Sequence changes in a minibinder against a ChrR-like cupin protein

The target was a ChrR-like cupin domain-containing protein from Pseudomonadota.

Target sequence: MLALAASAALAGGVEIVSPDSLHWRGEPAAPGAVVAVVHGDPRTGPYVIRARFEQGARSAPHRHPDTRTITVLKGRYFFATGTRFDPRALEGHGPGTLLVVPAGTPHFSSAPEGEVIVQESGDGPTALEPVAQP

Starting binder sequence: MKEFTKEELELIKELQKEDVEKNKPARVLKNYLRGYAEADEDDEEELEYYLKKAKKALKEFKKYLKEQ

Folding the sequences together gives this model.
């Protein structure tokens, strides 16, 4: 679903989505973070979403059924692969960094230094699949 | 919580009264308290990490309350 695609459309089907038009919603898997759909519908196909982390927010270990491309837009995004959250494993990545997370790869993230905004895209459908601890 | 002093516990109670939408120190504190609560209780290094972060955030929250 294009939450704000109706805000601008050009001839030939070009869509322009302003950052100010995004609808941010809470994300239960990452308390202290909010998510917005920028383009497409992650439940059904290709998508672009953004996540905004307040300082100290974290995303618990999880995986996706599709390969996800993550681009850091603001702040330092701390990221690691693994099935158990471990703040010592996280490495920080600044704006412009691209992370390509293959389908099925367990990972976790946080924003220990301040606000972070990332953009994430994939072919979808996608989901957030928690990694259960034994 | 044996890892928090009595004063720190009282500050955590004050957090429940705050309008977190306009109080960044309160939001940051809430995030680190959540990290501490969700940390593996058998992982002393993870617990210490989040406890240290939460205590630092408590000091900033206390400063905010006094400067209003």
């Amino acid at each position: 679903m294009l939450a704000l695609a109706a805000s601008a459309a050009l001839a030939g089907g070009v869509e322009i989505v302003s950052p100010d038009s995004l609808h941010w919603r809470g994300e239960p898997a990452a308390p202290g973070a909010v998510v917005a759909v920028v383009h497409g519908d992650p439940r059904t196909g290709p998508y672009v979403i953004r996540a905004r982390f307040e300082q100290g927010a974290r995303s618990a270990p999880h995986r996706h059924p599709d390969t996800r491309t993550i681009t850091v837009l603001k702040g330092r995004y701390f990221f690691a692969t693994g099935t158990r959250f471990d703040p010592r494993a996280l490495e920080g990545h600044g704006p412009g960094t691209l992370l390509v997370v293959p389908a099925g790869t367990p990972h976790f993230s946080s924003a220990p230094e301040g606000e972070v905004i990332v953009q994430e895209s994939g072919d979808g459908p996608t989901a957030l699949e928690p990694v259960a601890q034994p | 919580m044996k890892e928090f002093t009595k004063e720190e516990l009282e500050l955590i109670k004050e957090l429940q009264k705050e309008d977190v939408e306009k109080n960044k120190p309160a939001r940051v504190l809430k995030n680190y308290l959540r990290g501490y609560a969700e940390a593996d209780e058998d992982d002393e290094e993870e617990l210490e990490y989040y406890l240290k972060k939460a205590k630092k955030a408590l000091k900033e929250f206390k400063k905010y309350l006094k400067e209003q």

All structures and outcomes described here were predicted by computation, and none was measured in an assay.

(1) The binder change Y50->F ranked lower than the starting design. In helix 3, Y50 had hydrogen-bonded to target R58 and rested against target R58 and F85. Phenylalanine kept the ring but lacked the hydroxyl, which suggested that the hydrogen bond mattered, although the mutant could not be placed reliably on the target. The starting design remained the incumbent.

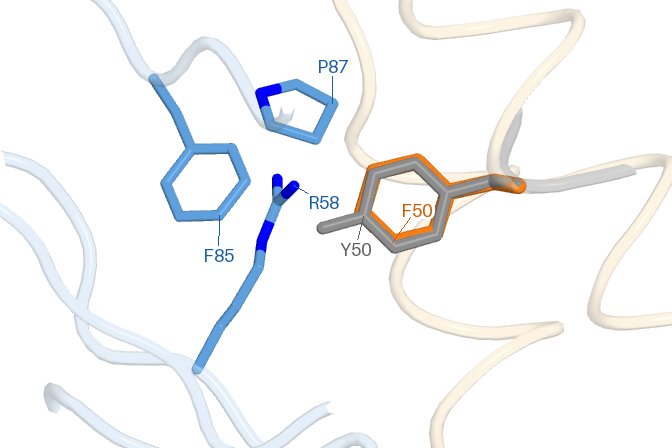
Y50->F overlaid on the earlier design's pose, with the old side chain in gray, the new one in orange and target R58, F85 and P87 in blue. These views use one predicted model apiece and draw its polar contacts as dashes; the text follows the consensus of the predictions, so the two can differ.

(2) With E46->L, predicted affinity was higher. This helix 3 glutamate had formed a salt bridge with target R58 and touched target P87, and leucine kept only the proline contact. A nonpolar side chain against the proline ring may have made up for the lost charge pair in this background. The mutant became the incumbent.

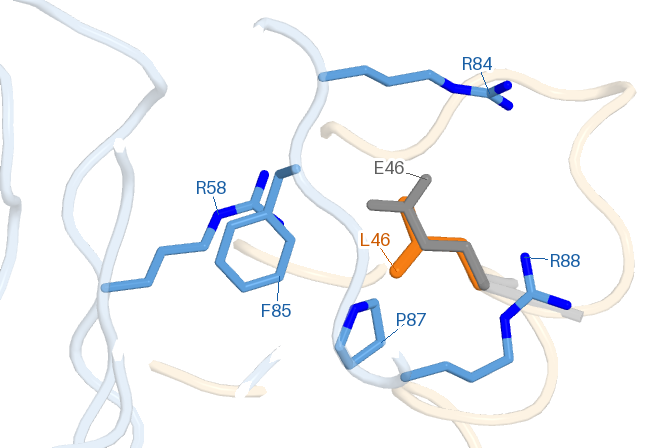
E46->L beside target R58, R84, F85, P87 and R88.

(3) The mutant V28->T/G35->W/L46->E/K53->H was far less likely to bind, by the model, and was discarded. In the incumbent, V28 lay against target Q55 and L46 against target P87, while G35 and K53 only grazed target R58 and P112, respectively. No dependable pose emerged for the mutant. Tryptophan in place of glycine may have crowded helix 2 against the target, but the mutant also undid the preceding gain, and the four effects could not be separated.

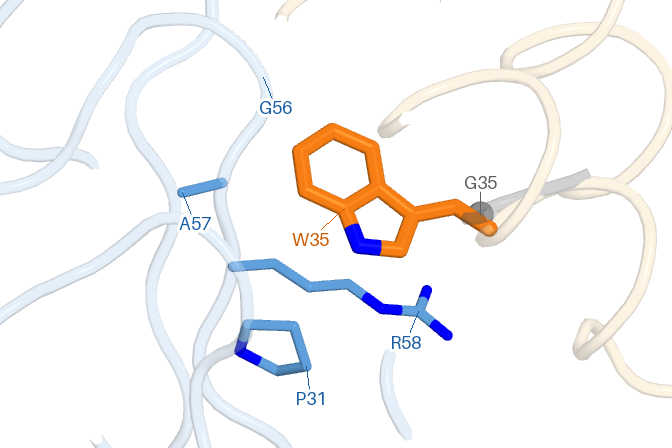
G35->W superimposed on the earlier pose, near target P31, G56, A57 and R58.

(4) R27->K/V28->T weakened the modelled interaction, so the incumbent stood. Both helix 2 positions kept their partners: lysine, like arginine, formed a salt bridge with target E54, and threonine, like valine, touched target Q55. Binder N31 even gained a hydrogen bond to target E54, so the contacts did not explain the decline. A preference for arginine's broader charged group, or for a wholly nonpolar side chain at position 28, was possible.

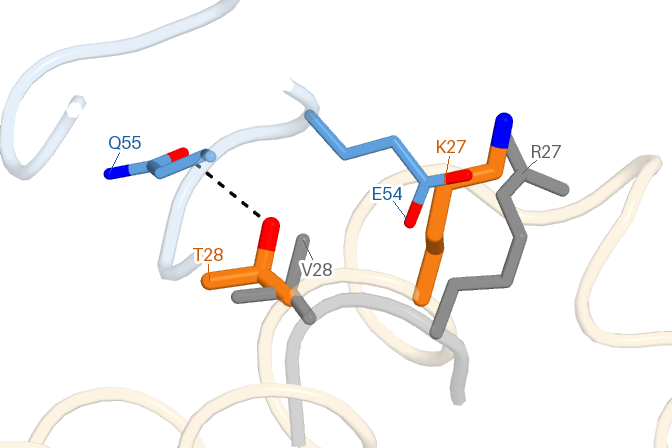
R27->K/V28->T with target E54 and Q55.

(5) V28->L/E45->Y was predicted to be strongly deleterious and was not kept. V28 had contacted target Q55, and E45 in helix 3 had formed a salt bridge with target R88; the mutant's own contacts were uncertain. Tyrosine could not supply that negative charge, and leucine, which branches farther from the backbone than valine, may have fitted poorly. Either change could have been responsible.

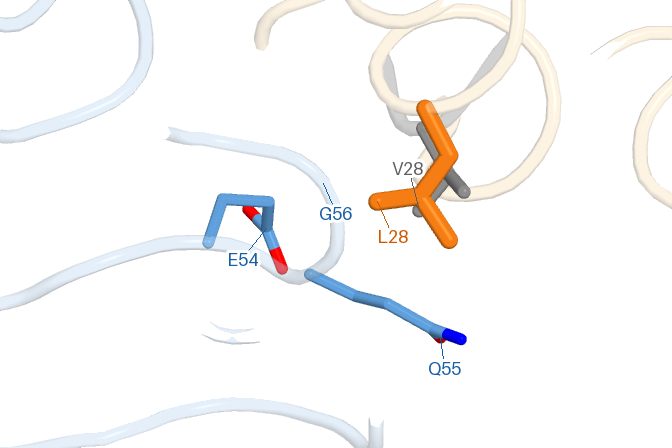
V28->L laid onto the earlier pose, next to target E54, Q55 and G56.

(6) The single change Y32->F ranked higher and was carried forward. In helix 2, Y32 had leaned on target G56 and hydrogen-bonded to the backbone of target P112. Phenylalanine gave up that bond but packed against target Q55, G56 and P112 together. Removing the hydroxyl probably let the ring settle more fully onto this patch, where glycine leaves the target backbone accessible.

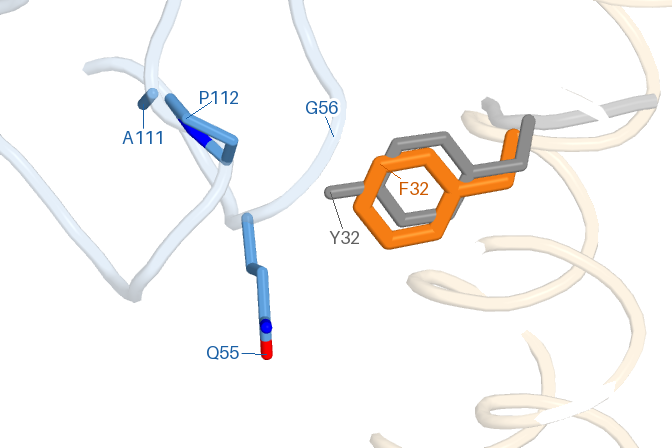
Y32->F among target Q55, G56, A111 and P112.

(7) Predicted affinity was much lower for F32->V/E45->Q, and the incumbent was retained. The mutant lacked a trustworthy pose, so any explanation rested on the old contacts. Valine was probably too small to cover target Q55, G56 and P112 as F32 had, and neutral glutamine could not reproduce the salt bridge from E45 to target R88. The share of each was unknown.

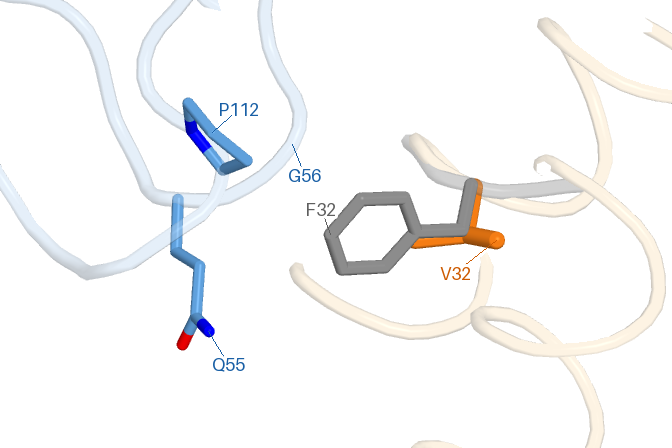
F32->V placed on the earlier pose, with target Q55, G56 and P112.

(8) A57->S in binder helix 3 was predicted to be neutral, and the incumbent stayed. Neither alanine nor serine made a persistent contact with the target, consistent with a small change away from the interface.

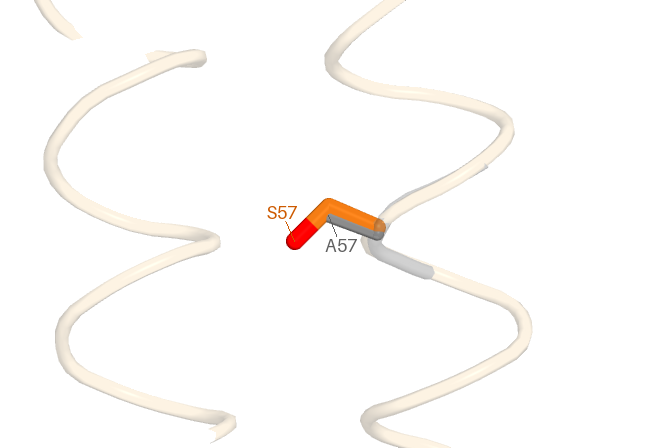
Binder A57->S, with no target residue near enough to be drawn.

(9) The modelled interaction became much weaker with F32->Y/K53->H, which was rejected. Tyrosine regained its hydrogen bond to the backbone of target P112, but its packing shrank to target G56 alone. In helix 3, histidine lost the marginal contact that K53 had made with target P112. The result agreed with mutant 6 in favoring broad ring packing over this hydrogen bond, and K53->H may have added to the loss.

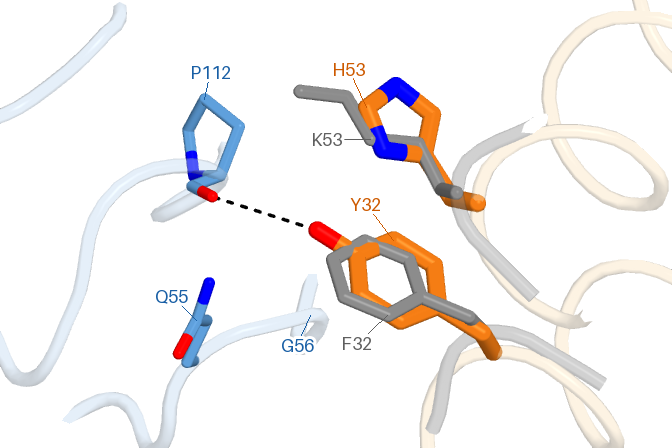
F32->Y/K53->H alongside target Q55, G56 and P112.

(10) E3->G/R34->H/L46->E/L51->R was more likely to bind, by the model, and all four changes entered the incumbent. In helix 2, H34 lay against target P31 as arginine had. The restored E46 touched target P87, without leucine's contact with target F85 or its own former salt bridge to target R58. Binder E38 also lost a salt bridge to target R58, and binder positions 3 and 51 had no lasting target contact before or after. These contacts did not account for the gain. Given mutant 2, the other changes may have outweighed a cost at position 46.

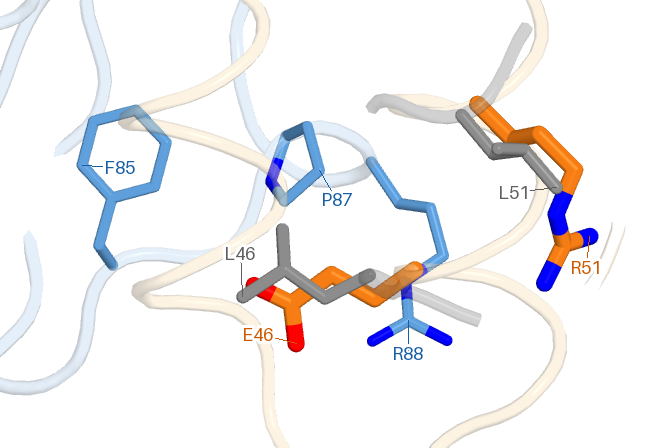
L46->E/L51->R with target F85, P87 and R88.

(11) F32->M/E38->D/E45->D/E46->Q ranked far lower and was dropped. Methionine reached only target G56, losing the ring's contacts with target Q55 and P112. D45 preserved the salt bridge to target R88, and Q46 still touched target P87. D38 gained a salt bridge to target R58, while binder Y50 lost its hydrogen bond to that arginine. The losses at positions 32 and 50 were plausible causes, in line with earlier mutants, but neither was isolated here.

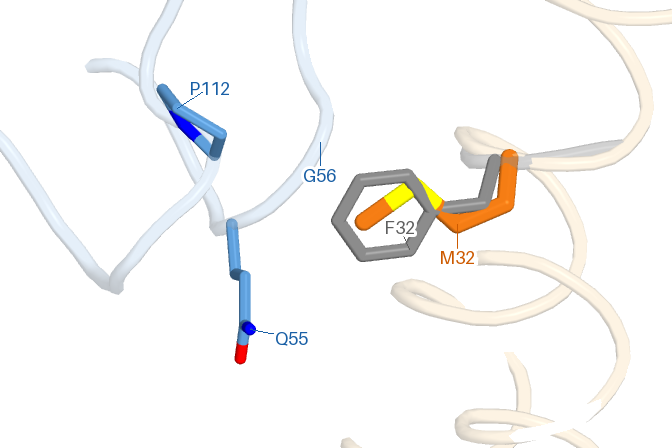
F32->M facing target Q55, G56 and P112.

(12) V28->I/A57->S was predicted to be beneficial and became the incumbent. Isoleucine sat against target Q55 as valine had, and binder S57 made no stable target contact. Because A57->S alone had been neutral in mutant 8, the gain probably came from V28->I. Isoleucine kept valine's branching near the backbone and added one carbon, perhaps filling the space beside the glutamine more closely.

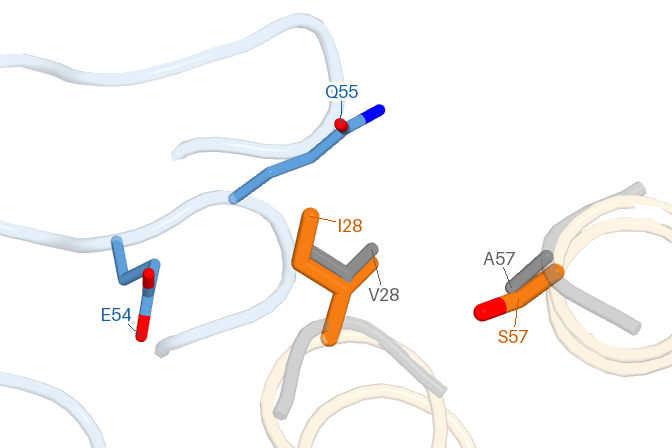
V28->I/A57->S, shown with target E54 and Q55.

(13) For K24->N/F32->L/D43->T/E46->A, predicted affinity fell sharply, leaving the incumbent in place. K24 had only brushed target E54, whereas F32 had covered target Q55, G56 and P112, loop residue D43 had formed a salt bridge with target R88, and E46 had touched target P87. The model found no convincing arrangement for the mutant. Removing an aromatic ring, a charge pair and part of the proline contact together may have been too costly.

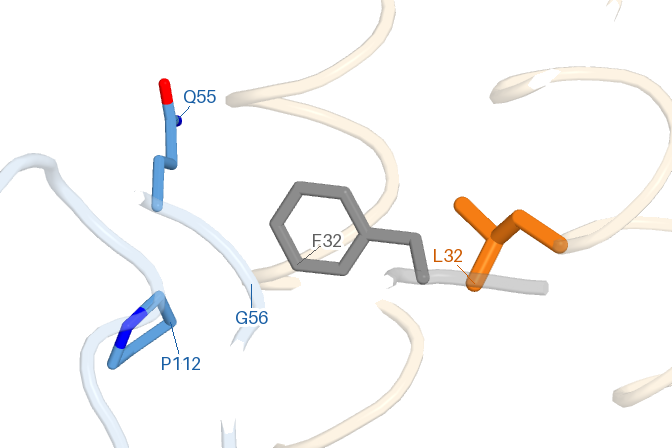
F32->L overlaid on the earlier pose, near target Q55, G56 and P112.

(14) N31->E made binding far less likely, by the model, and was not adopted. From helix 2, N31 had hydrogen-bonded to the backbone of target Q55 and fitted against target G56 and A57. Glutamate is longer and charged, and its side chain cannot donate a hydrogen bond, so it probably suited this close approach to the backbone poorly. No reliable pose was available to check that reading.

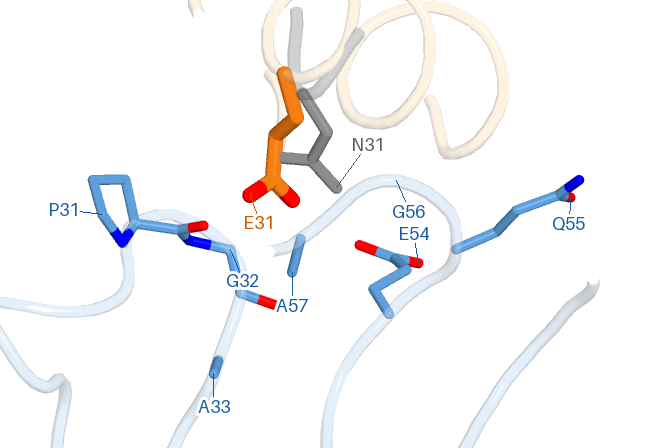
N31->E superimposed on the earlier pose, amid target P31, G32, A33 and E54 to A57.

(15) E8->Q/L11->I/N31->E/K62->E ranked far below the incumbent and was set aside. E8 and L11 in helix 1 and K62 in helix 3 had made no regular contact with the target, and the mutant's placement was unresolved. As mutant 14 showed, replacing N31, the partner of the target Q55 backbone, with glutamate was enough for a large drop. The other three changes did not rescue it.

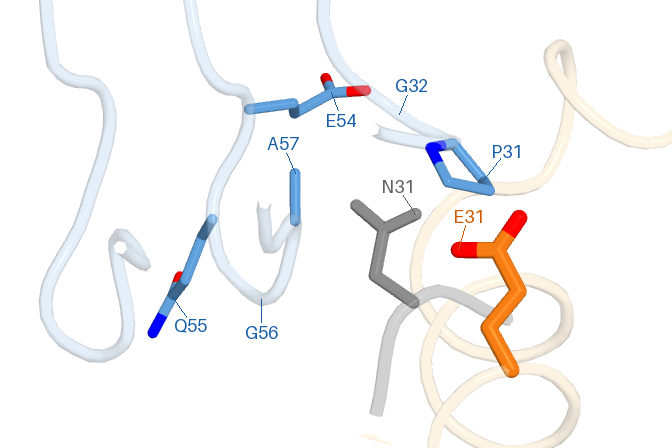
N31->E laid onto the earlier pose, with target P31, G32 and E54 to A57.

(16) N31->R/F32->Y greatly weakened the modelled interaction, and the incumbent was kept. N31 and F32 had together covered target Q55, G56, A57 and P112, whereas the mutant had no well-defined pose. Arginine can donate hydrogen bonds but may have been too bulky for the asparagine site. Tyrosine had already ranked below phenylalanine at position 32, so both changes could have contributed.

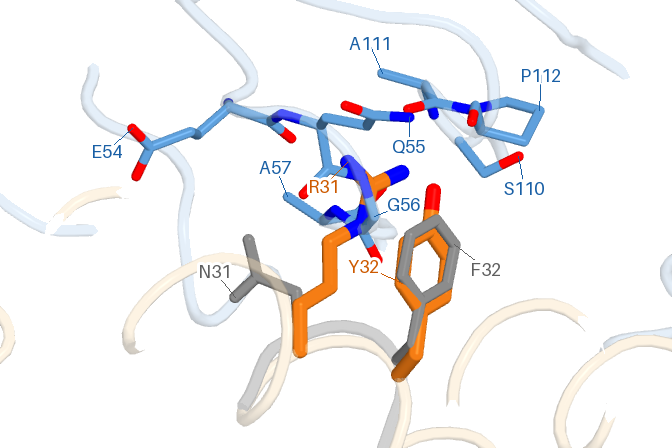
N31->R/F32->Y placed on the earlier pose, with target E54 to A57 and S110 to P112.

The best design overall was mutant 12, which ranked far higher than the start and had a confidently predicted interface. Its net changes were E3->G/V28->I/Y32->F/R34->H/L51->R/A57->S.

Final binder sequence: MKGFTKEELELIKELQKEDVEKNKPARILKNFLHGYAEADEDDEEELEYYRKKAKKSLKEFKKYLKEQ

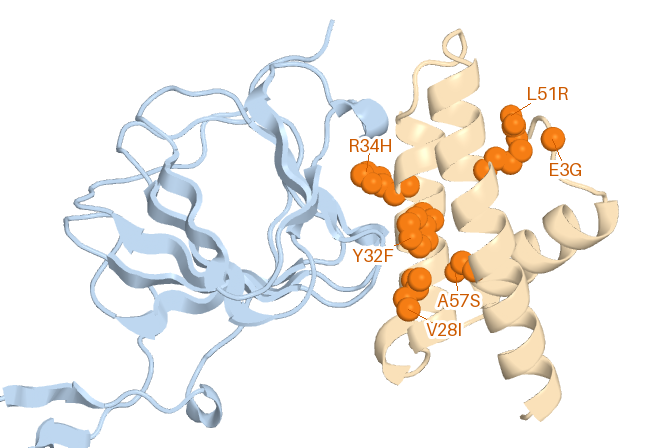
The whole final complex, with the target in pale blue, the binder in pale orange and the side chains that differ from the start as orange spheres.

The predictions favored a binder whose helix 2 fitted closely against target Q55, G56, A57 and P112. That meant asparagine at position 31 for the backbone hydrogen bond, phenylalanine at 32 for broad packing and, probably, isoleucine at 28. On either side, R27 paired with target E54 and H34 met target P31. In helix 3, tyrosine was preferred at position 50, where it hydrogen-bonded to target R58 and joined E46 and Y49 around target P87. Acidic D40, D43 and E45 paired with target R84 and R88, although none was tested alone. Position 46 accommodated leucine or glutamate, with leucine ahead in the only direct comparison.

The predictions disfavored glutamate at binder position 31, tyrosine at 32 and loss of the Y50 hydroxyl. On the weaker evidence of combined changes, they also argued against arginine at 31, nonaromatic residues at 32, threonine or leucine at 28, tryptophan at 35, histidine at 53 and removal of the acids facing target R88. An added hydrogen bond or salt bridge did not reliably raise predicted affinity, particularly when packing was lost along with it.